# Fitting a minibinder to an Hsp90 ATPase activator homologue

The surface this binder covers has two parts: strands and a loop that display aromatic side chains, and a helical region where charged and nonpolar residues mix. It belongs to the Activator of Hsp90 ATPase homologue 1/2-like C-terminal domain-containing protein. All structures and binding effects described here are computed rather than measured.

Target sequence: MSDPTLTDHSTTAEIHVARPPQVVWAELMHPSARWMLGMNVETDFMPGSPVTFEGHYMGREFADWGTVVAVERPRLLHFTHFSPTMGLPDVPENYHDIAITLEPDDSGTRVRVVERNIETADRAERAHALWTKALATLAGHD

Starting binder, with 69 residues and three helices: GIKISTEEENERLMAKISKRLEKILAPASAGKVDEEVRKMARELIADLEDVAFGKAIYAIYILKQVLKQ

Structure prediction before any mutation:
């Protein structure tokens, strides 16, 4: 909700993957990507286009959505995200901002996720744990 | 393993949450949302607010819909 505290309502998670950025990028963009915890992602990956996320839980379907902000293959995917399950109005102030970057190094790729505009510090801590788990799936960790 | 302790905790937590949710959803799907069901729903929402459970937001949403019945 508020961002006046010195506590950051954002989170950064990262992992190193022993594969080059072009390979990691292809995994991120695959419709069945395991690193998204099984969510279906629908988008044409064009800046300004919509992106939709579909999930399932306890026999129910959920949809979140946002807008693609930037795509710079193979190093940057930037989009906004809104979930109606949070009970907030669908206005720009209530969208989270997610940027995924891939930086090559001598042995593979450093993948970093930054999520911003999170409502509370507690939610940011949860987002960190969830992104860390998702990134481990991408790297092949269980 | 070094990396599995958190994942193991999440797996156990997810199973416990799912069982509690089933106890709430079964009577709710039958249209029988009495005060006992409502109490279980409120308690689970409170427990979920502090948990790093990947589907917690969906679980909370479902529970809030039960409370509206």
């Amino acid at each position: 909700m508020s961002d006046p505290t010195l506590t950051d309502h954002s989170t950064t998670a990262e992992i190193h993957v022993a594969r080059p950025p072009q390979v990691v990028w292809a995994e991120l963009m695959h419709p069945s990507a395991r690193w998204m915890l099984g969510m279906n992602v629908e988008t044409d990956f064009m800046p300004g286009s919509p992106v939709t996320f579909e999930g399932h839980y306890m026999g129910r379907e959920f949809a979140d959505w946002g807008t693609v902000v930037a795509v710079e293959r193979p190093r940057l995917l930037h989009f906004t995200h809104f979930s109606p399950t949070m009970g907030l109005p669908d206005v720009p102030e209530n969208y989270h901002d997610i940027a995924i970057t891939l930086e090559p190094d001598d042995s593979g790729t450093r993948v970093r996720v930054v999520e911003r505009n999170i409502e509370t510090a507690d939610r940011a801590e949860r987002a960190h744990a969830l992104w860390t788990k998702a990134l481990a799936t991408l790297a092949g960790h269980d | 393993g070094i990396k599995i302790s958190t994942e193991e905790e999440n797996e156990r937590l997810m199973a416990k949450i799912s069982k509690r949710l089933e106890k709430i959803l079964a009577p709710a799907s039958a249209g029988k949302v009495d005060e006992e069901v409502r109490k279980m729903a409120r308690e689970l929402i409170a427990d979920l607010e502090d948990v790093a459970f990947g589907k917690a937001i969906y679980a909370i949403y479902i529970l809030k819909q039960v409370l509206k019945q």

Each variant is made from, and compared with, the running best, initially the starting binder.

## 1. p.Ala59Val

Variant p.Ala59Val shows a large predicted loss in affinity. Ala59, in binder helix 3, rests against target Tyr57, whereas the valine variant cannot be placed reliably. A branched side chain may be too bulky here.

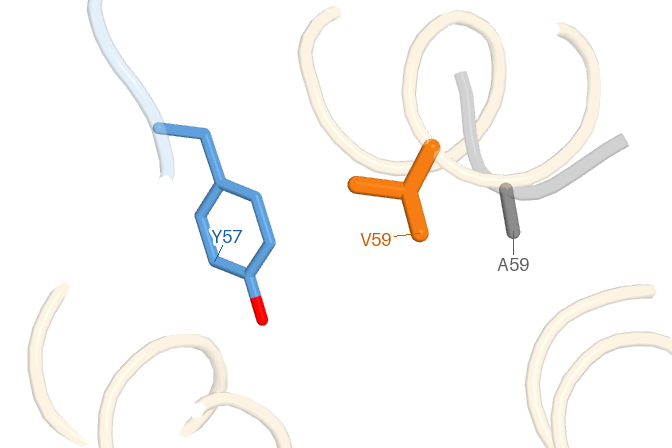
The p.Ala59Val site beside target Tyr57, with the old side chain gray, the new one orange and the target blue. The close-ups each come from a single predicted structure, whose polar contacts are dashed; some don't hold up in repeat predictions, and the text doesn't count them.

## 2. p.Leu21Phe and p.Ala52Leu

This variant's affinity is estimated to be lower than that of the running best. Binder Leu21, in helix 1, contacts target Tyr57 and Met58, while the binder's loop residue Ala52 meets target Ala129. Either enlargement could cause crowding, but the new pose is too uncertain to tell.

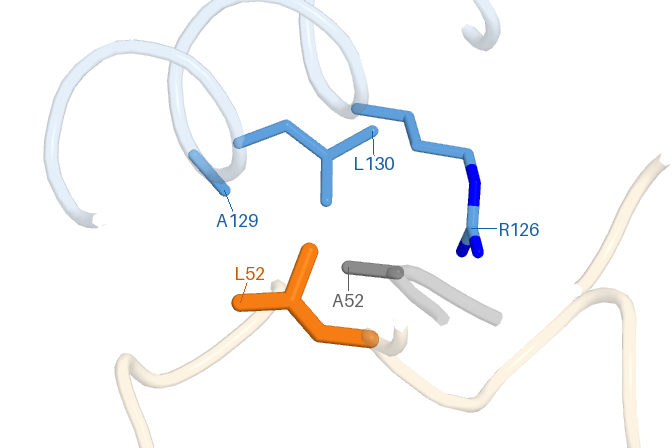
The p.Ala52Leu site with target Arg126, Ala129 and Leu130.

## 3. p.Glu49Gln and p.Tyr61Leu

With these mutations, the interface is predicted to bind worse. Binder Glu49, in helix 2, makes a backbone hydrogen bond to target Arg126, and binder Tyr61 lies against target Phe62 and Thr85. Glutamine has the same backbone, so suspicion falls on the lost ring, though no dependable pose confirms this.

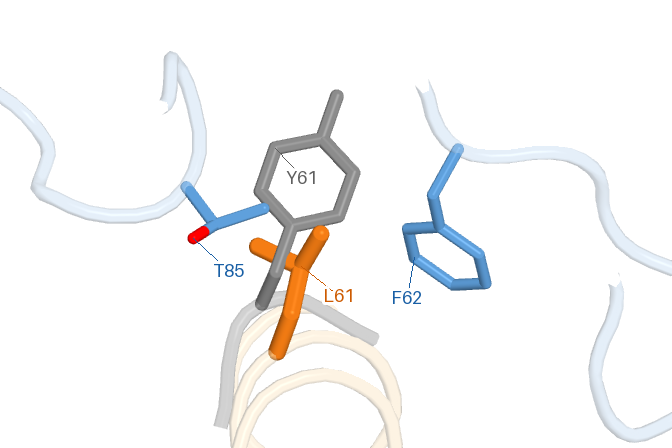
The p.Tyr61Leu site with target Phe62 and Thr85.

## 4. p.Glu7Asp

Variant p.Glu7Asp gives a computed gain in affinity. Glu7, in binder helix 1, has no stable partner on the target. Aspartate forms a salt bridge with target Lys133, although it also lies against the like-charged target Asp142. Elsewhere, binder Ile57 gains contact with target Arg126, and binder Phe53 leaves target Tyr57. The shorter side chain probably positions the same charge better. This variant becomes the running best.

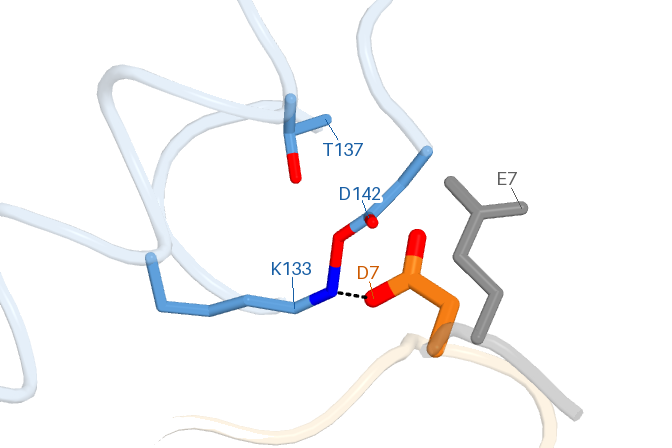
The p.Glu7Asp site with target Lys133, Thr137 and Asp142, the old binder overlaid on the new pose.

## 5. p.Ile2Phe and p.Ile17Asn

Estimated affinity falls below that of the running best. The binder's loop residue Ile2 sits against target Glu125, Arg126 and Ala129, while binder Ile17 only grazes target Tyr57. No reliable complex emerges: the ring may fit poorly, or asparagine may destabilize helix 1.

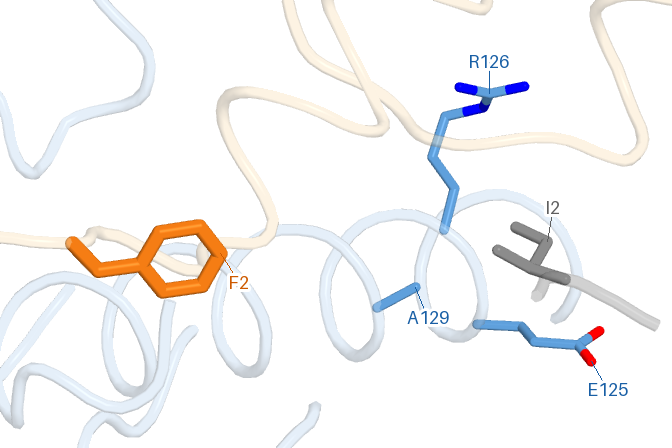
Mutation p.Ile2Phe overlaid on the earlier pose, with target Glu125, Arg126 and Ala129.

## 6. p.Ile4Leu and p.Asp7Tyr

This interface is expected to bind far worse, and its geometry is uncertain. The binder's loop residue Ile4 contacts target Ala129 and Thr132, and leucine alters its branching. Tyrosine removes the charge that pairs binder Asp7 with target Lys133. The two effects cannot be separated.

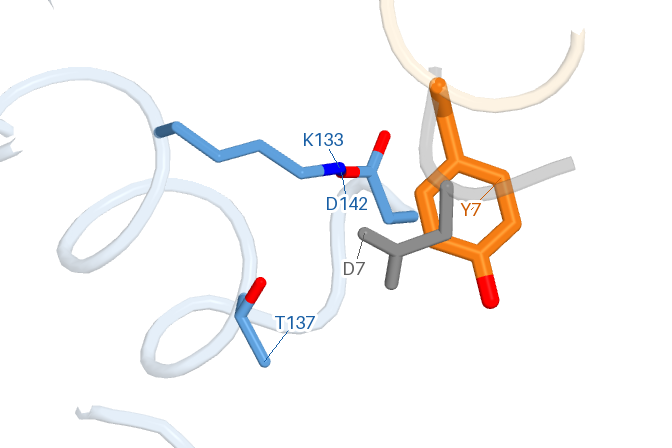
Mutation p.Asp7Tyr overlaid on the earlier pose, with target Lys133, Thr137 and Asp142.

## 7. p.Ala59Tyr

Variant p.Ala59Tyr brings a large modelled loss in affinity. Alanine's contact with target Tyr57 gives way to a complex with no settled arrangement. Valine and tyrosine both fare badly, suggesting room for little more than a methyl group.

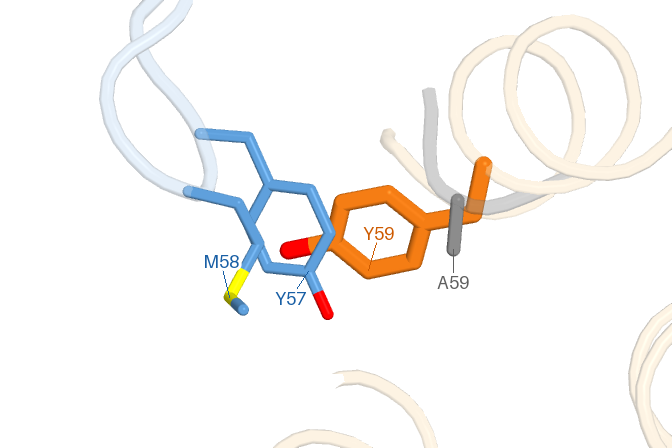
Mutation p.Ala59Tyr overlaid on the earlier pose, with target Tyr57 and Met58.

## 8. p.Leu48Asp

The p.Leu48Asp variant's affinity is estimated to be far below that of the running best. Leu48, in binder helix 2, makes a backbone hydrogen bond to target Arg126. Aspartate could in principle keep it, yet no convincing pose results. Replacing a hydrophobic side chain with a charge may disturb the helix presenting that backbone.

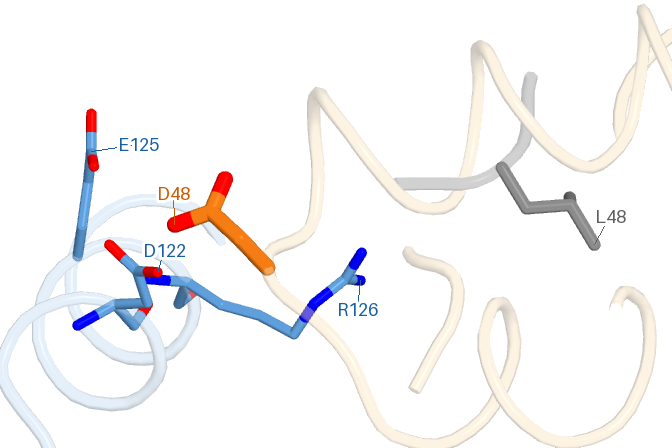
Mutation p.Leu48Asp overlaid on the earlier pose, with target Asp122, Glu125 and Arg126.

## 9. p.Tyr58His

For p.Tyr58His, the interface is predicted to bind worse. Tyr58, in binder helix 3, spans target Gly55, Tyr57 and Phe62, while histidine reaches only the last two. Target Lys133 also trades its salt bridge with binder Asp7 for a hydrogen bond with binder Asn10. The smaller, more polar ring probably covers the aromatic patch less well.

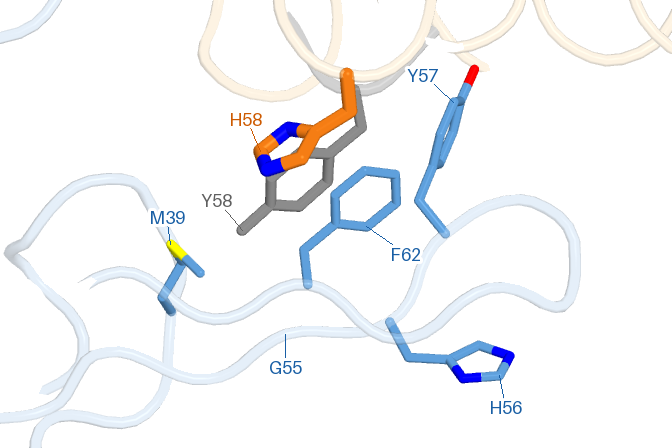
The p.Tyr58His site with target Met39, Gly55, His56, Tyr57 and Phe62.

## 10. p.Ile17Val and p.Glu22Trp

This pair produces a large computed loss in affinity. In binder helix 1, Ile17 brushes target Tyr57 and Glu22 leans on target Met58. Tryptophan's bulk or valine's low helix propensity could be responsible, but there is no trustworthy pose to distinguish them.

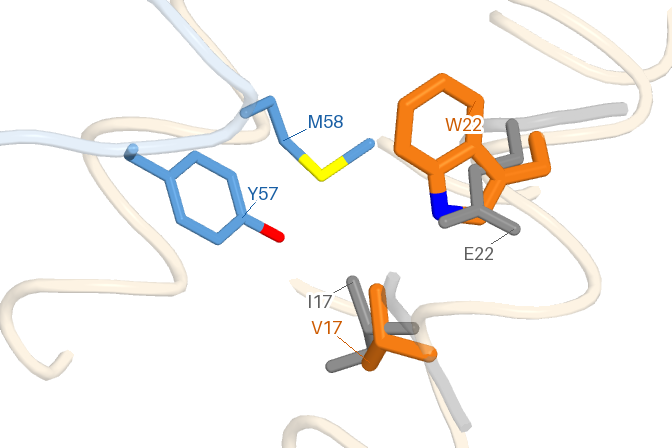
Mutations p.Ile17Val and p.Glu22Trp overlaid on the earlier pose, with target Tyr57 and Met58.

## 11. p.Gly1Arg and p.Ile2Val

Affinity is estimated to be lower than that of the running best. Binder Gly1 hardly reaches target Glu125, whereas arginine forms a salt bridge with it. However, binder Val2 loses isoleucine's contact with that glutamate. Binder Ser18 also loses its hydrogen bond to target Tyr57, and binder Ile57 leaves target Arg126. A salt bridge at the chain's end apparently cannot repay these losses.

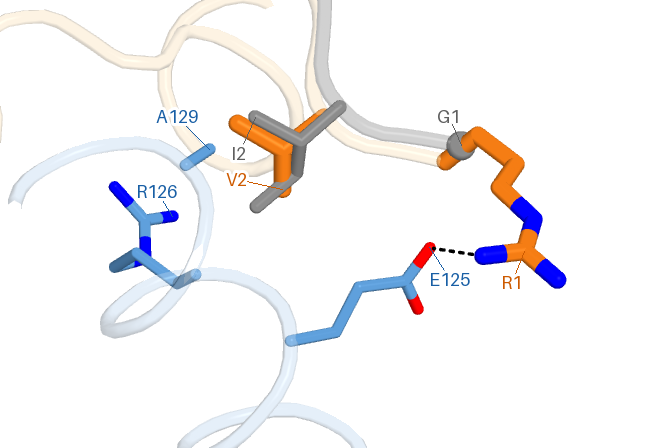
The p.Gly1Arg and p.Ile2Val sites with target Glu125, Arg126 and Ala129.

## 12. p.Gly54Ile

With p.Gly54Ile, the interface is predicted to bind far better. Gly54, at the start of binder helix 3, only skims target Leu37 and Leu130. Isoleucine settles against target Leu37 and Met39, probably filling a vacant hydrophobic space. Binder Ser18 and Tyr58 gain contacts with target Met58 and His56, respectively, while binder Leu21 leaves target Tyr57. The mutation joins p.Glu7Asp in the running best.

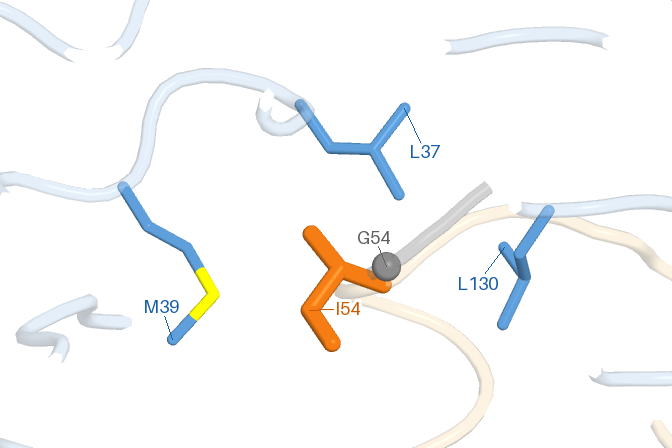
The p.Gly54Ile site with target Leu37, Met39 and Leu130.

## 13. p.Ser5Leu and p.Ile60Gln

This pair yields a modelled gain in affinity. Binder loop position 5 scarcely meets target Lys133 with either side chain. In binder helix 3, Gln60 turns isoleucine's glancing contact with target Arg126 into a hydrogen bond, while binder Glu49 and Ile57 lose their contacts with that arginine. An amide plausibly suits this charged partner, though neither mutation is tested alone. Both are carried forward.

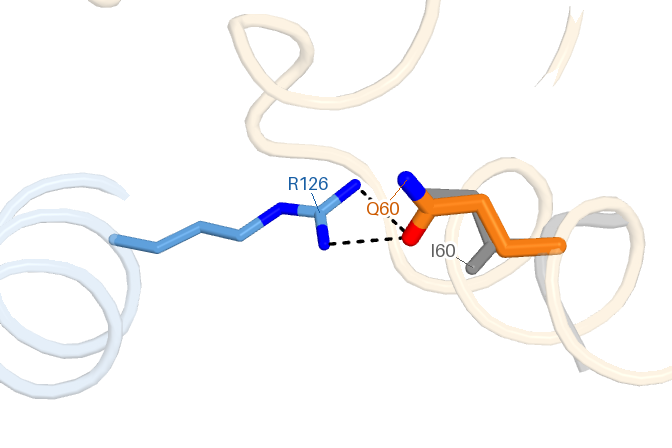
The p.Ile60Gln site with target Arg126.

## 14. p.Leu21Met

The p.Leu21Met variant's estimated affinity is close to that of the running best. Binder Leu21 now touches both target Tyr57 and Met58, and methionine keeps only the latter. Binder Leu25 replaces binder Glu22 against target Met58. These changes seem to balance, and leucine stays.

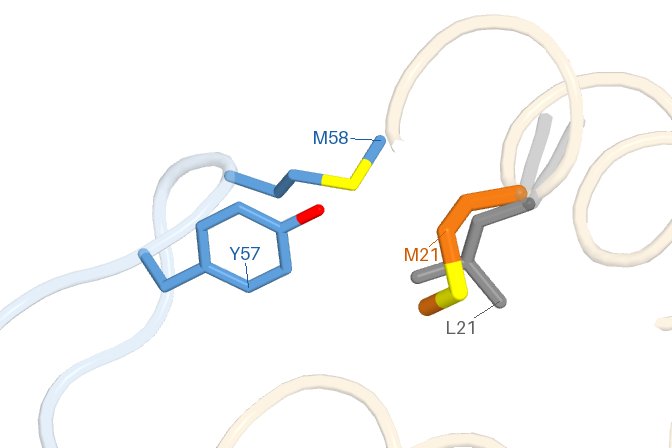
The p.Leu21Met site with target Tyr57 and Met58.

## 15. p.Lys55Asn

For p.Lys55Asn, the interface is expected to bind worse. Both side chains contact target Tyr57, but binder Ile4, Ile54 and Tyr58 lose target Lys133, Met39 and His56, respectively, although binder Ile57 regains target Arg126. Asparagine, shorter and less suited to helices, may shift helix 3.

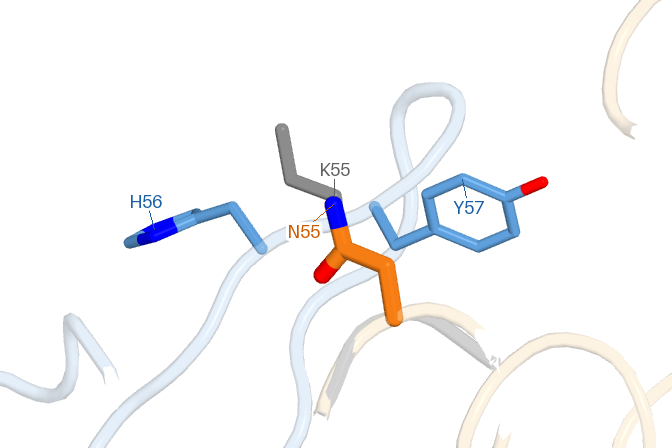
The p.Lys55Asn site with target His56 and Tyr57.

## 16. p.Leu21Phe

On its own, p.Leu21Phe causes a predicted loss in affinity. Phenylalanine keeps leucine's contacts with target Tyr57 and Met58, but binder Ser18 loses both partners and binder Glu22 loses the methionine. The ring probably displaces its helix 1 neighbors, outweighing new contacts made by binder Ile57 and Tyr61.

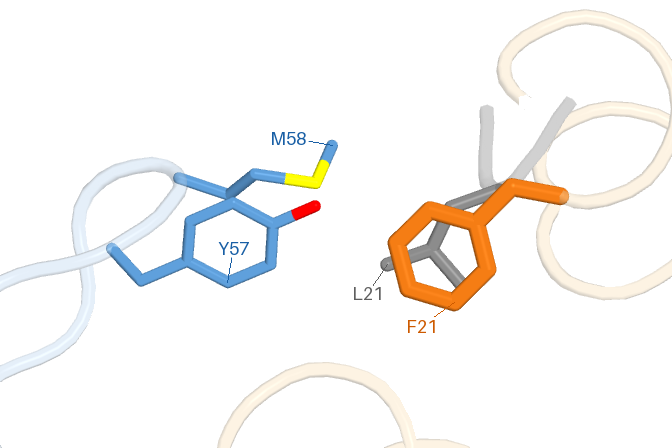
The p.Leu21Phe site with target Tyr57 and Met58.

## What the predictions favor

The best design overall is variant 13, which carries p.Ser5Leu, p.Glu7Asp, p.Gly54Ile and p.Ile60Gln. Its interface is modelled with confidence, and it is predicted to bind far better than the starting binder.

Final sequence: GIKILTDEENERLMAKISKRLEKILAPASAGKVDEEVRKMARELIADLEDVAFIKAIYAQYILKQVLKQ

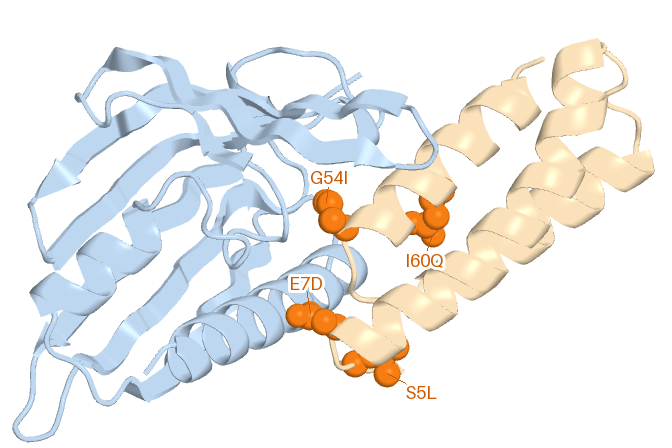
The final complex, with the target pale blue, the binder pale orange and the mutated side chains as orange spheres.

Around target Tyr57, Met58 and Phe62, the predictions favor a close fit from the binder: alanine at 59, tyrosine at 58, lysine at 55 and leucine or methionine at 21, supported by Ser18 and Ile62. Near target Met39, they strongly favor hydrophobic isoleucine over glycine at binder position 54.

On the target's helical region, they favor binder Asp7 opposite target Lys133 and, less certainly, a hydrogen bond acceptor at binder position 60 for target Arg126, with binder Ile2 and Ile4 providing packing. They disfavor added bulk at binder position 59, phenylalanine at 21, aspartate at 48, and new contacts made at the expense of the packing and hydrogen bonding around target Tyr57.